The target was a DUF1579 domain-containing protein from Sphingobium.

Target sequence: MDLTGEWWGTYYYPDHAGPVTPFNARIQDNGGHIGGAIVELDQLGDGAVLNATIIGYRHDLHVDFIKTYDAEAPEEYGNPVDYVGSLSPDGSRIVGVWSLLEFDGRFEMYREIGAAEKIEETISATVDF

Starting minibinder sequence: PIHPPKNLSPESARVFLKIMIDFLEILIKRVPEGSDLYKEMESLLEELRDILEKFDEDPDNFTLDQAGFDNLEDEFADIMEKMQEQ

Structure prediction before any mutation:
């Protein structure tokens, strides 16, 4: 199911060791090769906006990507973060686990219900004979 | 640990407010209308929209101090916790 579009999500630290952190993601999905950008707030620091890029893949309901904060981010954000999750059958929700070195936590992200169906309808109309 | 004051730049503050509002607008459609959680989401949405309106009316004088920011974060985290119980 094509993931192209705008997503909103949250990630969590284990044992409530850090803040519940909302983020916006803009994803491009080209035949299962995903790329895009994430915007979040530096809730561990002075509240600056953090920008990151993602690169990964989707196969069936499996989603796997790496988030890399841009070079302007504070040093503690220098390591890439692995995200592995599952897409809901209706294509509107991804739930999974992020991991960074020996740490991991939960994440979830959402898009408008019906967004996946709209993409499929557009593809069908374009391929129509 | 000591928190520095979160006196977000006007641009950072607007980005934060927009993300929260757009996210809650997506989430509220997944919650039964009239439930306690729905009402909490509506309340936070109304608060966030009101703050954004004040920002857009006078961006040069907009402020969101540490206490206001921490309160919004706490309300959002509470909503997300309750969403997981759905």
């Amino acid at each position: 199911m094509d993931l192209t579009g705008e997503w909103w999500g949250t990630y969590y630290y284990p044992d409530h060791a850090g803040p519940v952190t909302p983020f916006n993601a803009r994803i491009q999905d080209n035949g299962g090769h995903i790329g895009g950008a994430i915007v979040e707030l530096d809730q561990l620091g002075d509240g600056a906006v953090l920008n990151a890029t993602i690169i990964g893949y989707r196969h069936d309901l499996h989603v796997d990507f790496i988030k890399t904060y841009d070079a302007e981010a504070p040093e503690e954000y220098g390591n890439p973060v692995d995200y592995v999750g599952s897409l809901s059958p209706d294509g509107s929700r991804i739930v999974g686990v992020w991991s960074l070195l020996e740490f991991d936590g939960r994440f979830e992200m959402y898009r408008e219900i019906g967004a996946a169906e709209k993409i499929e309808e557009t593809i069908s109309a374009t391929v129509d004979f | 640990p000591i928190h520095p004051p979160k006196n977000l730049s006007p641009e950072s503050a607007r980005v934060f407010l927009k993300i929260m509002i757009d996210f809650l607008e997506i989430l509220i459609k997944r919650v039964p209308e009239g439930s306690d959680l729905y009402k909490e989401m509506e309340s936070l949405l109304e608060e966030l929209r009101d703050i954004l309106e004040k920002f857009d009316e006078d961006p040069d004088n907009f402020t969101l101090d540490q206490a206001g920011f921490d309160n919004l974060e706490d309300e959002f985290a509470d909503i997300m916790e309750k969403m997981q119980e759905q």

Every structure and outcome here came from computation, so calling a design better or worse reflects a predicted interface and not a measured affinity.

We began with L27H, and predicted affinity decreased sharply. In the binder's first helix, Leu27 had rested against the target's Tyr110. With histidine there, no reliable binding arrangement emerged. A polar ring was probably a poor substitute for a hydrocarbon side chain against that aromatic surface.

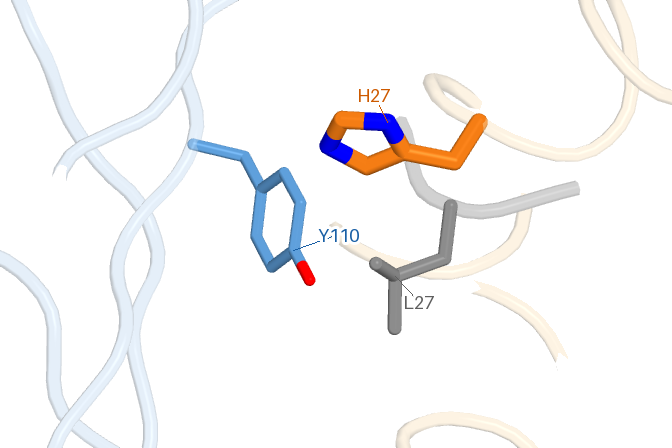
L27H beside the target's Tyr110, with the old side chain in gray, the new one in orange and the target in blue. Here and below, any dashes link polar atoms that lie close in one sampled model; the text goes by what most predictions agree on, which may be fewer bonds.

The second step, M20L, outperformed the starting design in silico. Met20, also in the first helix, had leaned on the target's Pro22, and leucine did the same. The unchanged contact left the gain unexplained, though leucine's less flexible side chain may have settled more readily against the proline ring. This became the best design so far.

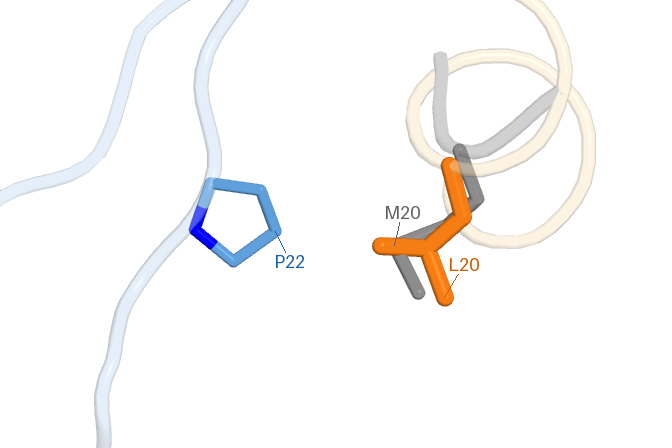
M20L beside the target's Pro22.

Next came L8A/I19N/R30Y, which underperformed badly in silico. The binder's Leu8, in a loop, had lain against the target's Gly47, and Ile19 had covered Pro22, Phe23 and Val39. Further along the first helix, Arg30 had hydrogen-bonded to the target's Ser92 and Arg111 while touching Tyr110 and Ile113. The variant could not be placed with confidence, and no one mutation could be blamed.

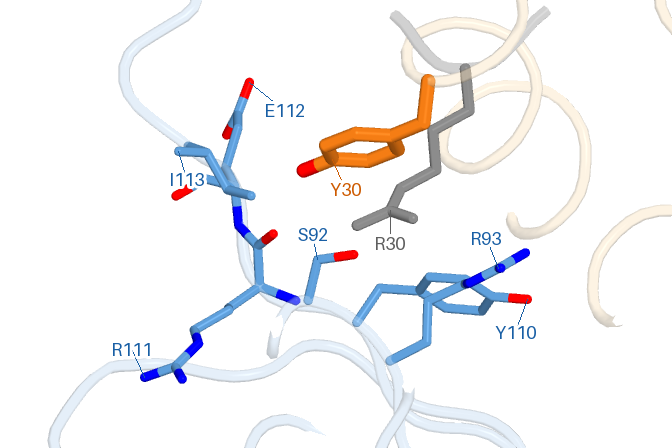
R30Y among the target's Ser92, Tyr110, Arg111 and Ile113.

With S12L, predicted affinity fell steeply. Ser12, in the binder's first helix, had hydrogen-bonded to the backbone of the target's Gly47. Leucine lacked the hydroxyl for that and met the target's Val49 instead. The binder's Val15 also lost Val49, its Ile19 lost Phe23, and its Glu73 lost a hydrogen bond to Gln43, suggesting that the extra bulk shifted the whole binder.

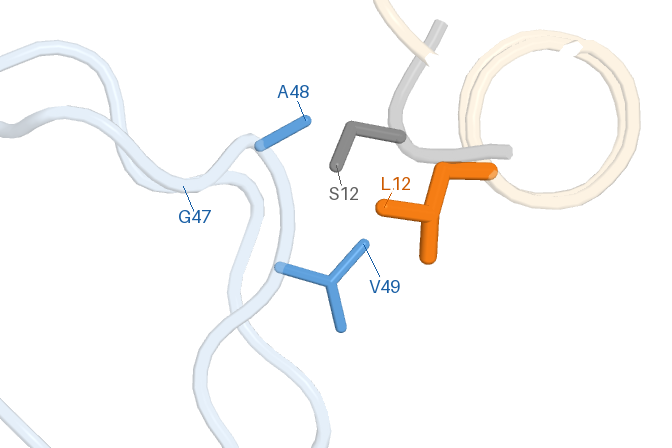
S12L beside the target's Gly47, Ala48 and Val49.

In the binder's third helix, M80Y brought a large decrease in predicted affinity. Met80 had lain against the target's Glu108, whereas the tyrosine variant gave no trustworthy complex. Perhaps that space suited a slender, flexible chain better than a rigid ring.

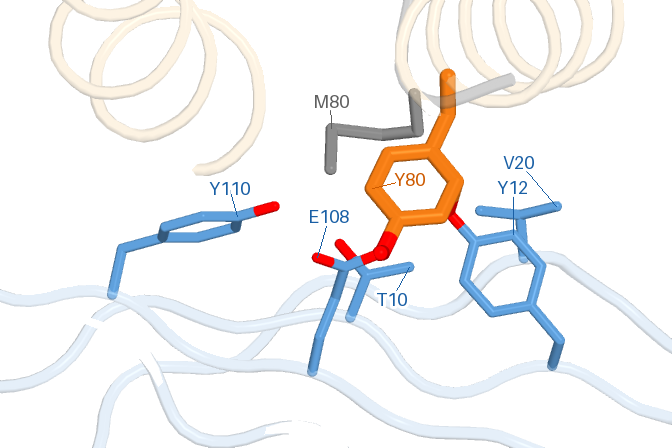
M80Y near the target's Thr10, Tyr12, Glu108 and Tyr110.

Step six, P4N/F23A/A77V, fell far behind the best design so far in silico. The binder's Pro4 had touched the target's Leu44 and Gly45, its Phe23 had covered Trp8, Gly9 and Tyr110, and its Ala77 had met Val20. The new complex was too uncertain to interpret. Glycine has no side chain and can leave room for a ring, so removing the phenylalanine may have opened a cavity, but that mutation was not isolated.

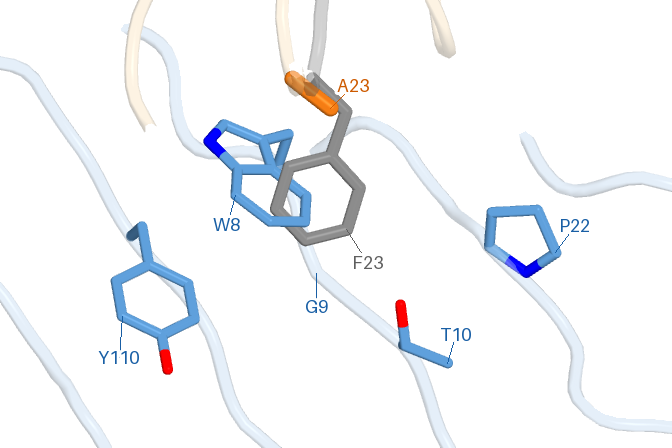
F23A near the target's Trp8, Gly9 and Tyr110.

Predicted affinity also dropped heavily with F76K/M80E/Q84Y, all in the third helix. Phe76 had covered the target's Thr10, Val20 and Pro22, Met80 had touched Glu108, and Gln84 had hydrogen-bonded to Arg106 and Glu108. No convincing binding mode remained. A lysine on a largely nonpolar patch and a glutamate beside another glutamate were both plausible causes, and the tyrosine may have contributed too.

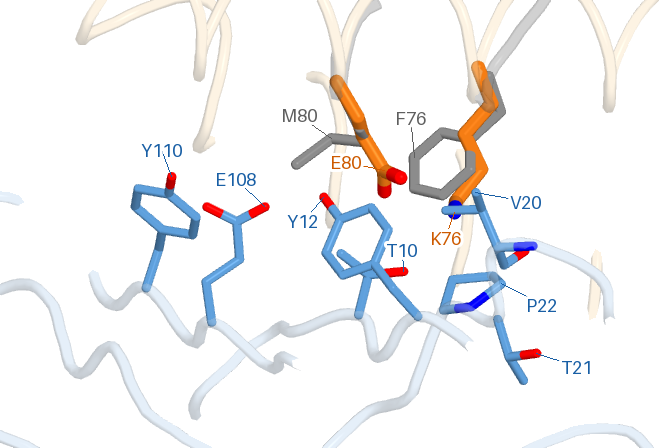
F76K and M80E, laid onto the earlier design's pose, near the target's Val20, Pro22 and Glu108.

The single mutation R30F underperformed by a wide margin in silico. The binder's Arg30 had hydrogen-bonded to the target's Ser92 and to the backbones of Ser92 and Arg111. Phenylalanine touched Ser92, Tyr110 and Ile113 but formed none of those bonds. Their loss was not necessarily the cause, since a stiff, broad ring may simply have fitted poorly where a flexible chain had been.

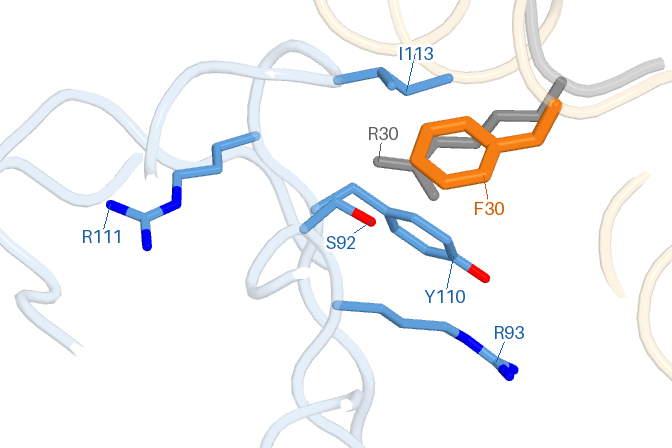
R30F among the target's Ser92, Tyr110, Arg111 and Ile113.

For L8T/V15L/F23W, the result was a steep decrease in predicted affinity. The binder's Leu8 had met the target's Gly47, its Val15 had sat against Leu41 and Val49, and its Phe23 had lain over Trp8, Gly9 and Tyr110. The variant found no dependable placement. Enlarging side chains at snug sites may have crowded them, although the polar threonine could also have been responsible.

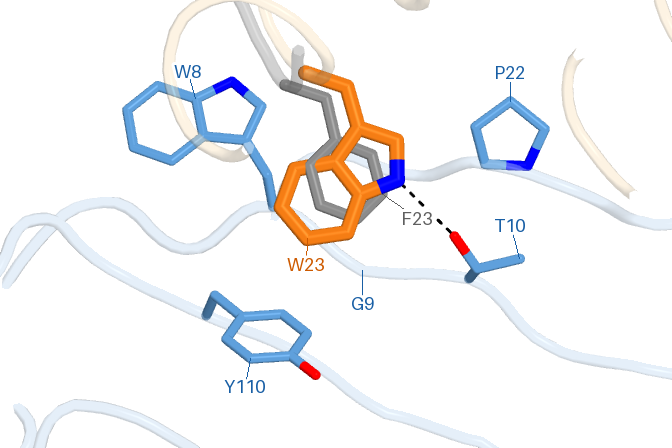
F23W near the target's Trp8, Gly9 and Tyr110.

At step ten, D22Y greatly decreased predicted affinity. Asp22, in the binder's first helix, had rested against the target's Trp8. One might have expected an aromatic partner to suit a tryptophan, yet the complex could no longer be modelled reliably. The old contact did not reveal why, though lack of room was a possibility.

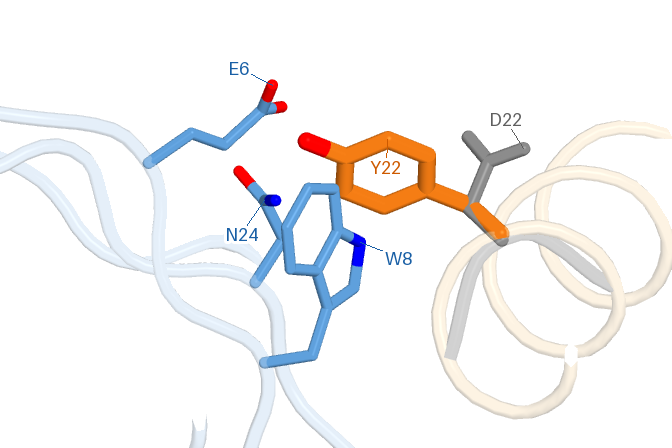
D22Y, laid onto the earlier design's pose, near the target's Glu6, Trp8 and Asn24.

We then came to I19A, which markedly underperformed in silico. The binder's Ile19 had reached across the target's Pro22, Phe23 and Val39, and with alanine no credible complex appeared. A lone methyl group presumably could not fill that hydrophobic patch.

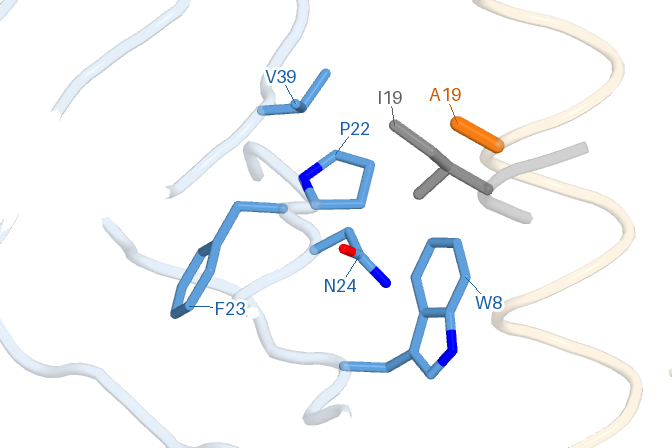
I19A near the target's Pro22, Phe23 and Val39.

The combination I19L/D22S/E81D lowered predicted affinity substantially. The binder's Leu19 met the target's Phe23 and Asn24 but missed Pro22 and Val39, which isoleucine had reached. Its Ser22 still touched Trp8, its Ile26 gained Tyr110, and position 81 had no lasting contact before or after. Isoleucine's particular branching may have mattered, although the accompanying mutations left that uncertain.

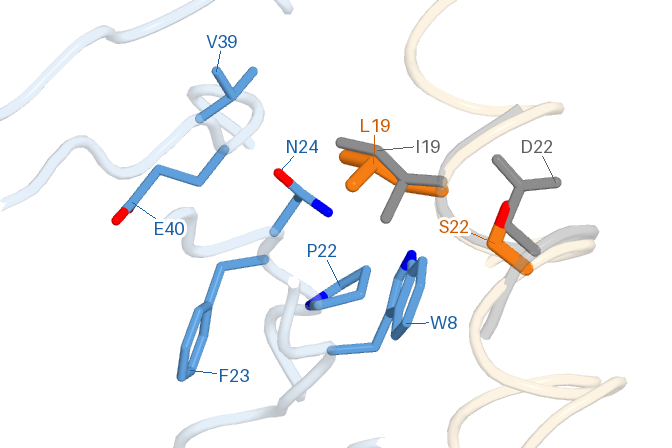
I19L and D22S near the target's Trp8, Pro22, Phe23, Asn24 and Val39.

With E73D, predicted affinity was essentially unchanged. Glu73, in the binder's third helix, had hydrogen-bonded to the target's Gln43, and aspartate kept that bond. The site apparently accepted either length of acidic side chain. The best design so far still carried only M20L.

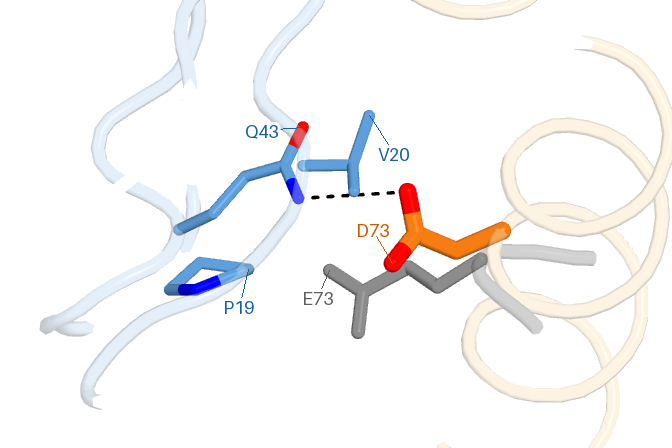
E73D near the target's Pro19, Val20 and Gln43.

Step fourteen, F16Y, increased predicted affinity. In the binder's first helix, Phe16 had rested on the target's Leu41. Tyrosine kept that contact and also reached Pro22, while the binder's Leu8 gained Leu41. The hydroxyl made no evident hydrogen bond, so the benefit probably came from fuller packing. The mutation joined M20L in the best design so far.

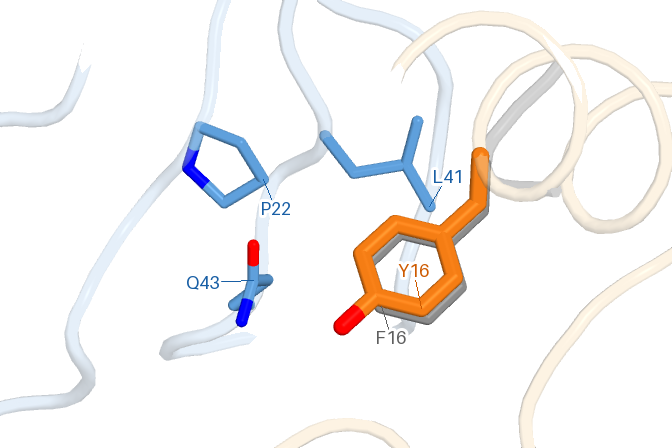
F16Y near the target's Pro22, Leu41 and Gln43.

On this new background, I19A again sent predicted affinity far down. The binder's Ile19 had now been touching the target's Asn24 as well as Pro22, Phe23 and Val39, and the alanine variant once more had no well-defined placement. The nearby tyrosine evidently could not make up for the missing bulk.

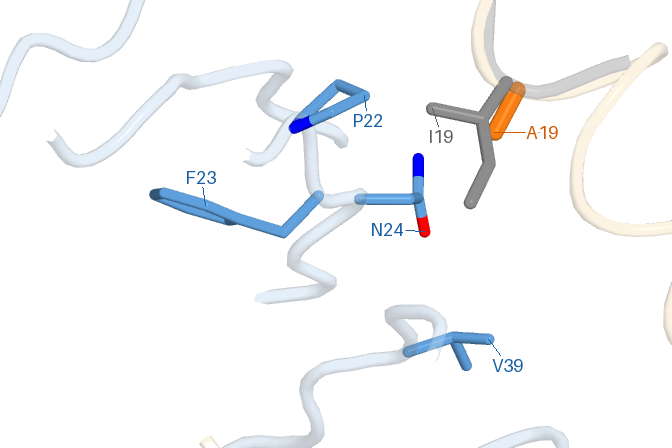
I19A, laid onto the earlier design's pose, near the target's Pro22, Phe23, Asn24 and Val39.

Next, Q66M/E73N/M83F, all in the third helix, outperformed the best design so far in silico. Gln66 had made no lasting contact, and methionine just grazed the target's Gly45 and Asp46. Asn73 exchanged the hydrogen bond to the target's Gln43 for one to the backbone of Val20. Phe83 settled against the target's Tyr110, which methionine had only brushed. The binder's Gln84 also gained packing with Glu108, although its Asp22 now sat near the like-charged Glu6. The aromatic contact and the backbone bond were both reasonable explanations, but their shares could not be separated. All three mutations were carried forward.

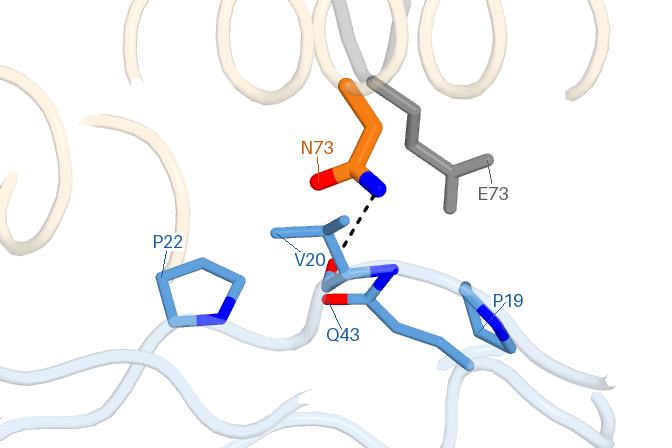
E73N near the target's Pro19, Val20, Pro22 and Gln43.

A large decrease in predicted affinity followed E11Y/L20D/N73D. The binder's Glu11 had touched the target's Val49, its Leu20 had lain on Pro22, and its Asn73 had bonded to the Val20 backbone. The resulting model was too doubtful to read contacts from. Because aspartate had been tolerated at 73 on an earlier background, a charge against Pro22 seemed a likelier cause, though none of the mutations was isolated here.

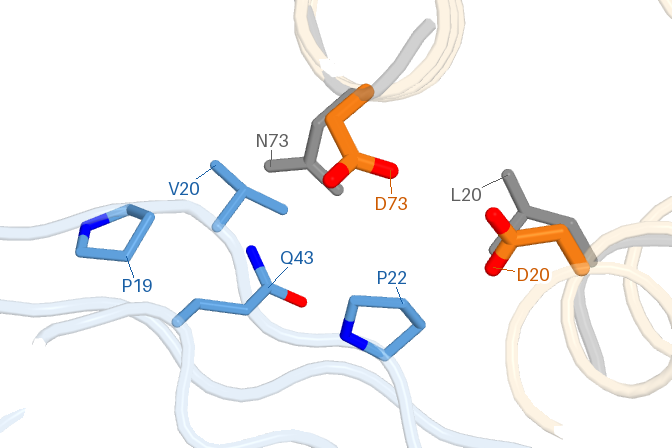
N73D and L20D, laid onto the earlier design's pose, near the target's Val20, Pro22 and Gln43.

Step eighteen, I26V/R30M/E57A, roughly tied the best design so far in silico. The binder's Val26 kept isoleucine's contacts with the target's Trp8 and Arg111 and added Glu112. Position 57, in the second helix, had no persistent contact either way. Met30 retained only Tyr110, giving up Ile113 and all of arginine's hydrogen bonds. Those bonds were therefore dispensable in this combination, which suggested that the earlier aromatic replacements had suffered from their shape. These mutations were not kept.

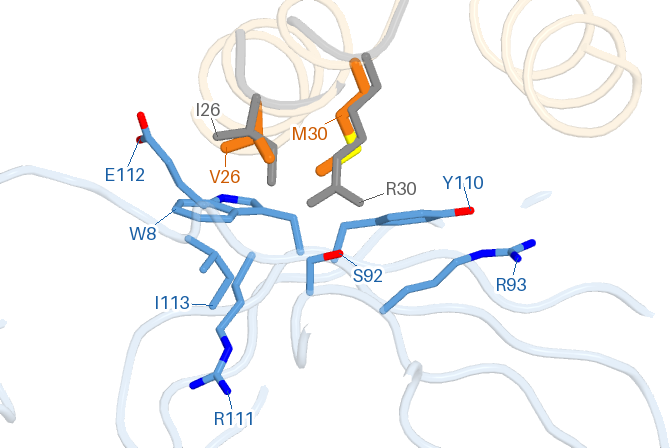
R30M and I26V near the target's Trp8, Ser92, Tyr110, Arg111 and Glu112.

With P4R/G68E/Q84H, predicted affinity held about level. The binder's Pro4 no longer had a stable contact, and arginine only skimmed the target's Gln43 and Gly45. Position 68 made no lasting contact as either residue. Gln84 had hydrogen-bonded to the target's Tyr12 and Glu108, and histidine kept the bond to Glu108 while packing against both, apparently an even trade. These mutations were also left behind.

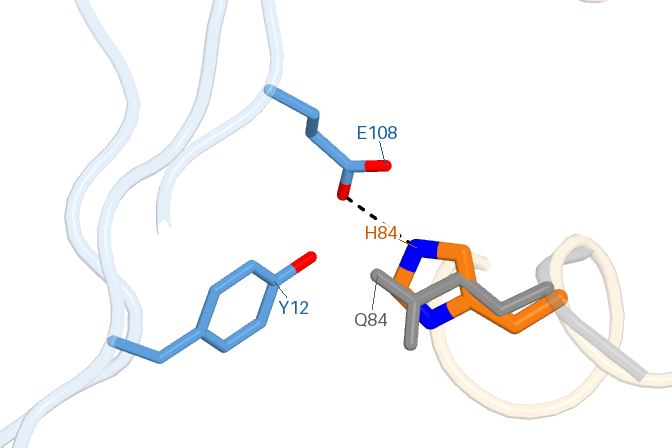
Q84H beside the target's Tyr12 and Glu108.

The best design overall came from step sixteen and carried F16Y/M20L/Q66M/E73N/M83F. It far outperformed the starting design in silico, and its interface was predicted with confidence.

Final sequence: PIHPPKNLSPESARVYLKILIDFLEILIKRVPEGSDLYKEMESLLEELRDILEKFDEDPDNFTLDMAGFDNLNDEFADIMEKFQEQ

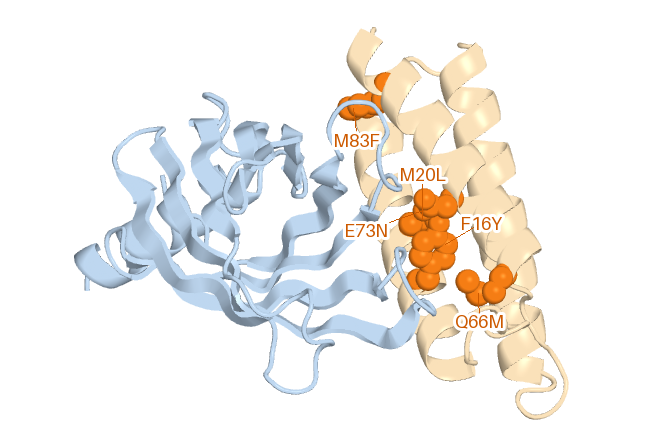
The whole final complex, with the target in pale blue, the binder in pale orange and the side chains that differ from the start as orange spheres.

So what did this target want from a binder? The predictions favored closely fitted, mostly hydrophobic side chains from the first and third helices, laid across the target's strands. In the first helix, that meant isoleucine at 19 over the target's Pro22, Phe23 and Val39, tyrosine at 16 against Pro22 and Leu41, and leucines at 20 and 27 against Pro22 and Tyr110, respectively. The binder's Val15, Phe23 and Phe76 extended that surface, although they were only ever changed alongside other residues. Its Phe83 added packing against Tyr110 as part of a favorable combination.

Around this core, the predictions favored a small hydrogen-bonding serine at binder position 12, facing the target's Gly47 backbone, and a long, flexible side chain at 30, either arginine or, in one combination, methionine. Polar side chains suited binder positions 73 and 84, with some freedom in the choice.

They disfavored shrinking the binder's Ile19, putting histidine at 27 or leucine at 12, and introducing aromatic rings at 22, 30 or 80. Less certainly, they argued against charges facing the target's Val20 and Pro22 or an acid beside its Glu108. Above all, they favored preserving the nonpolar core and refining its fit with side chains of similar shape.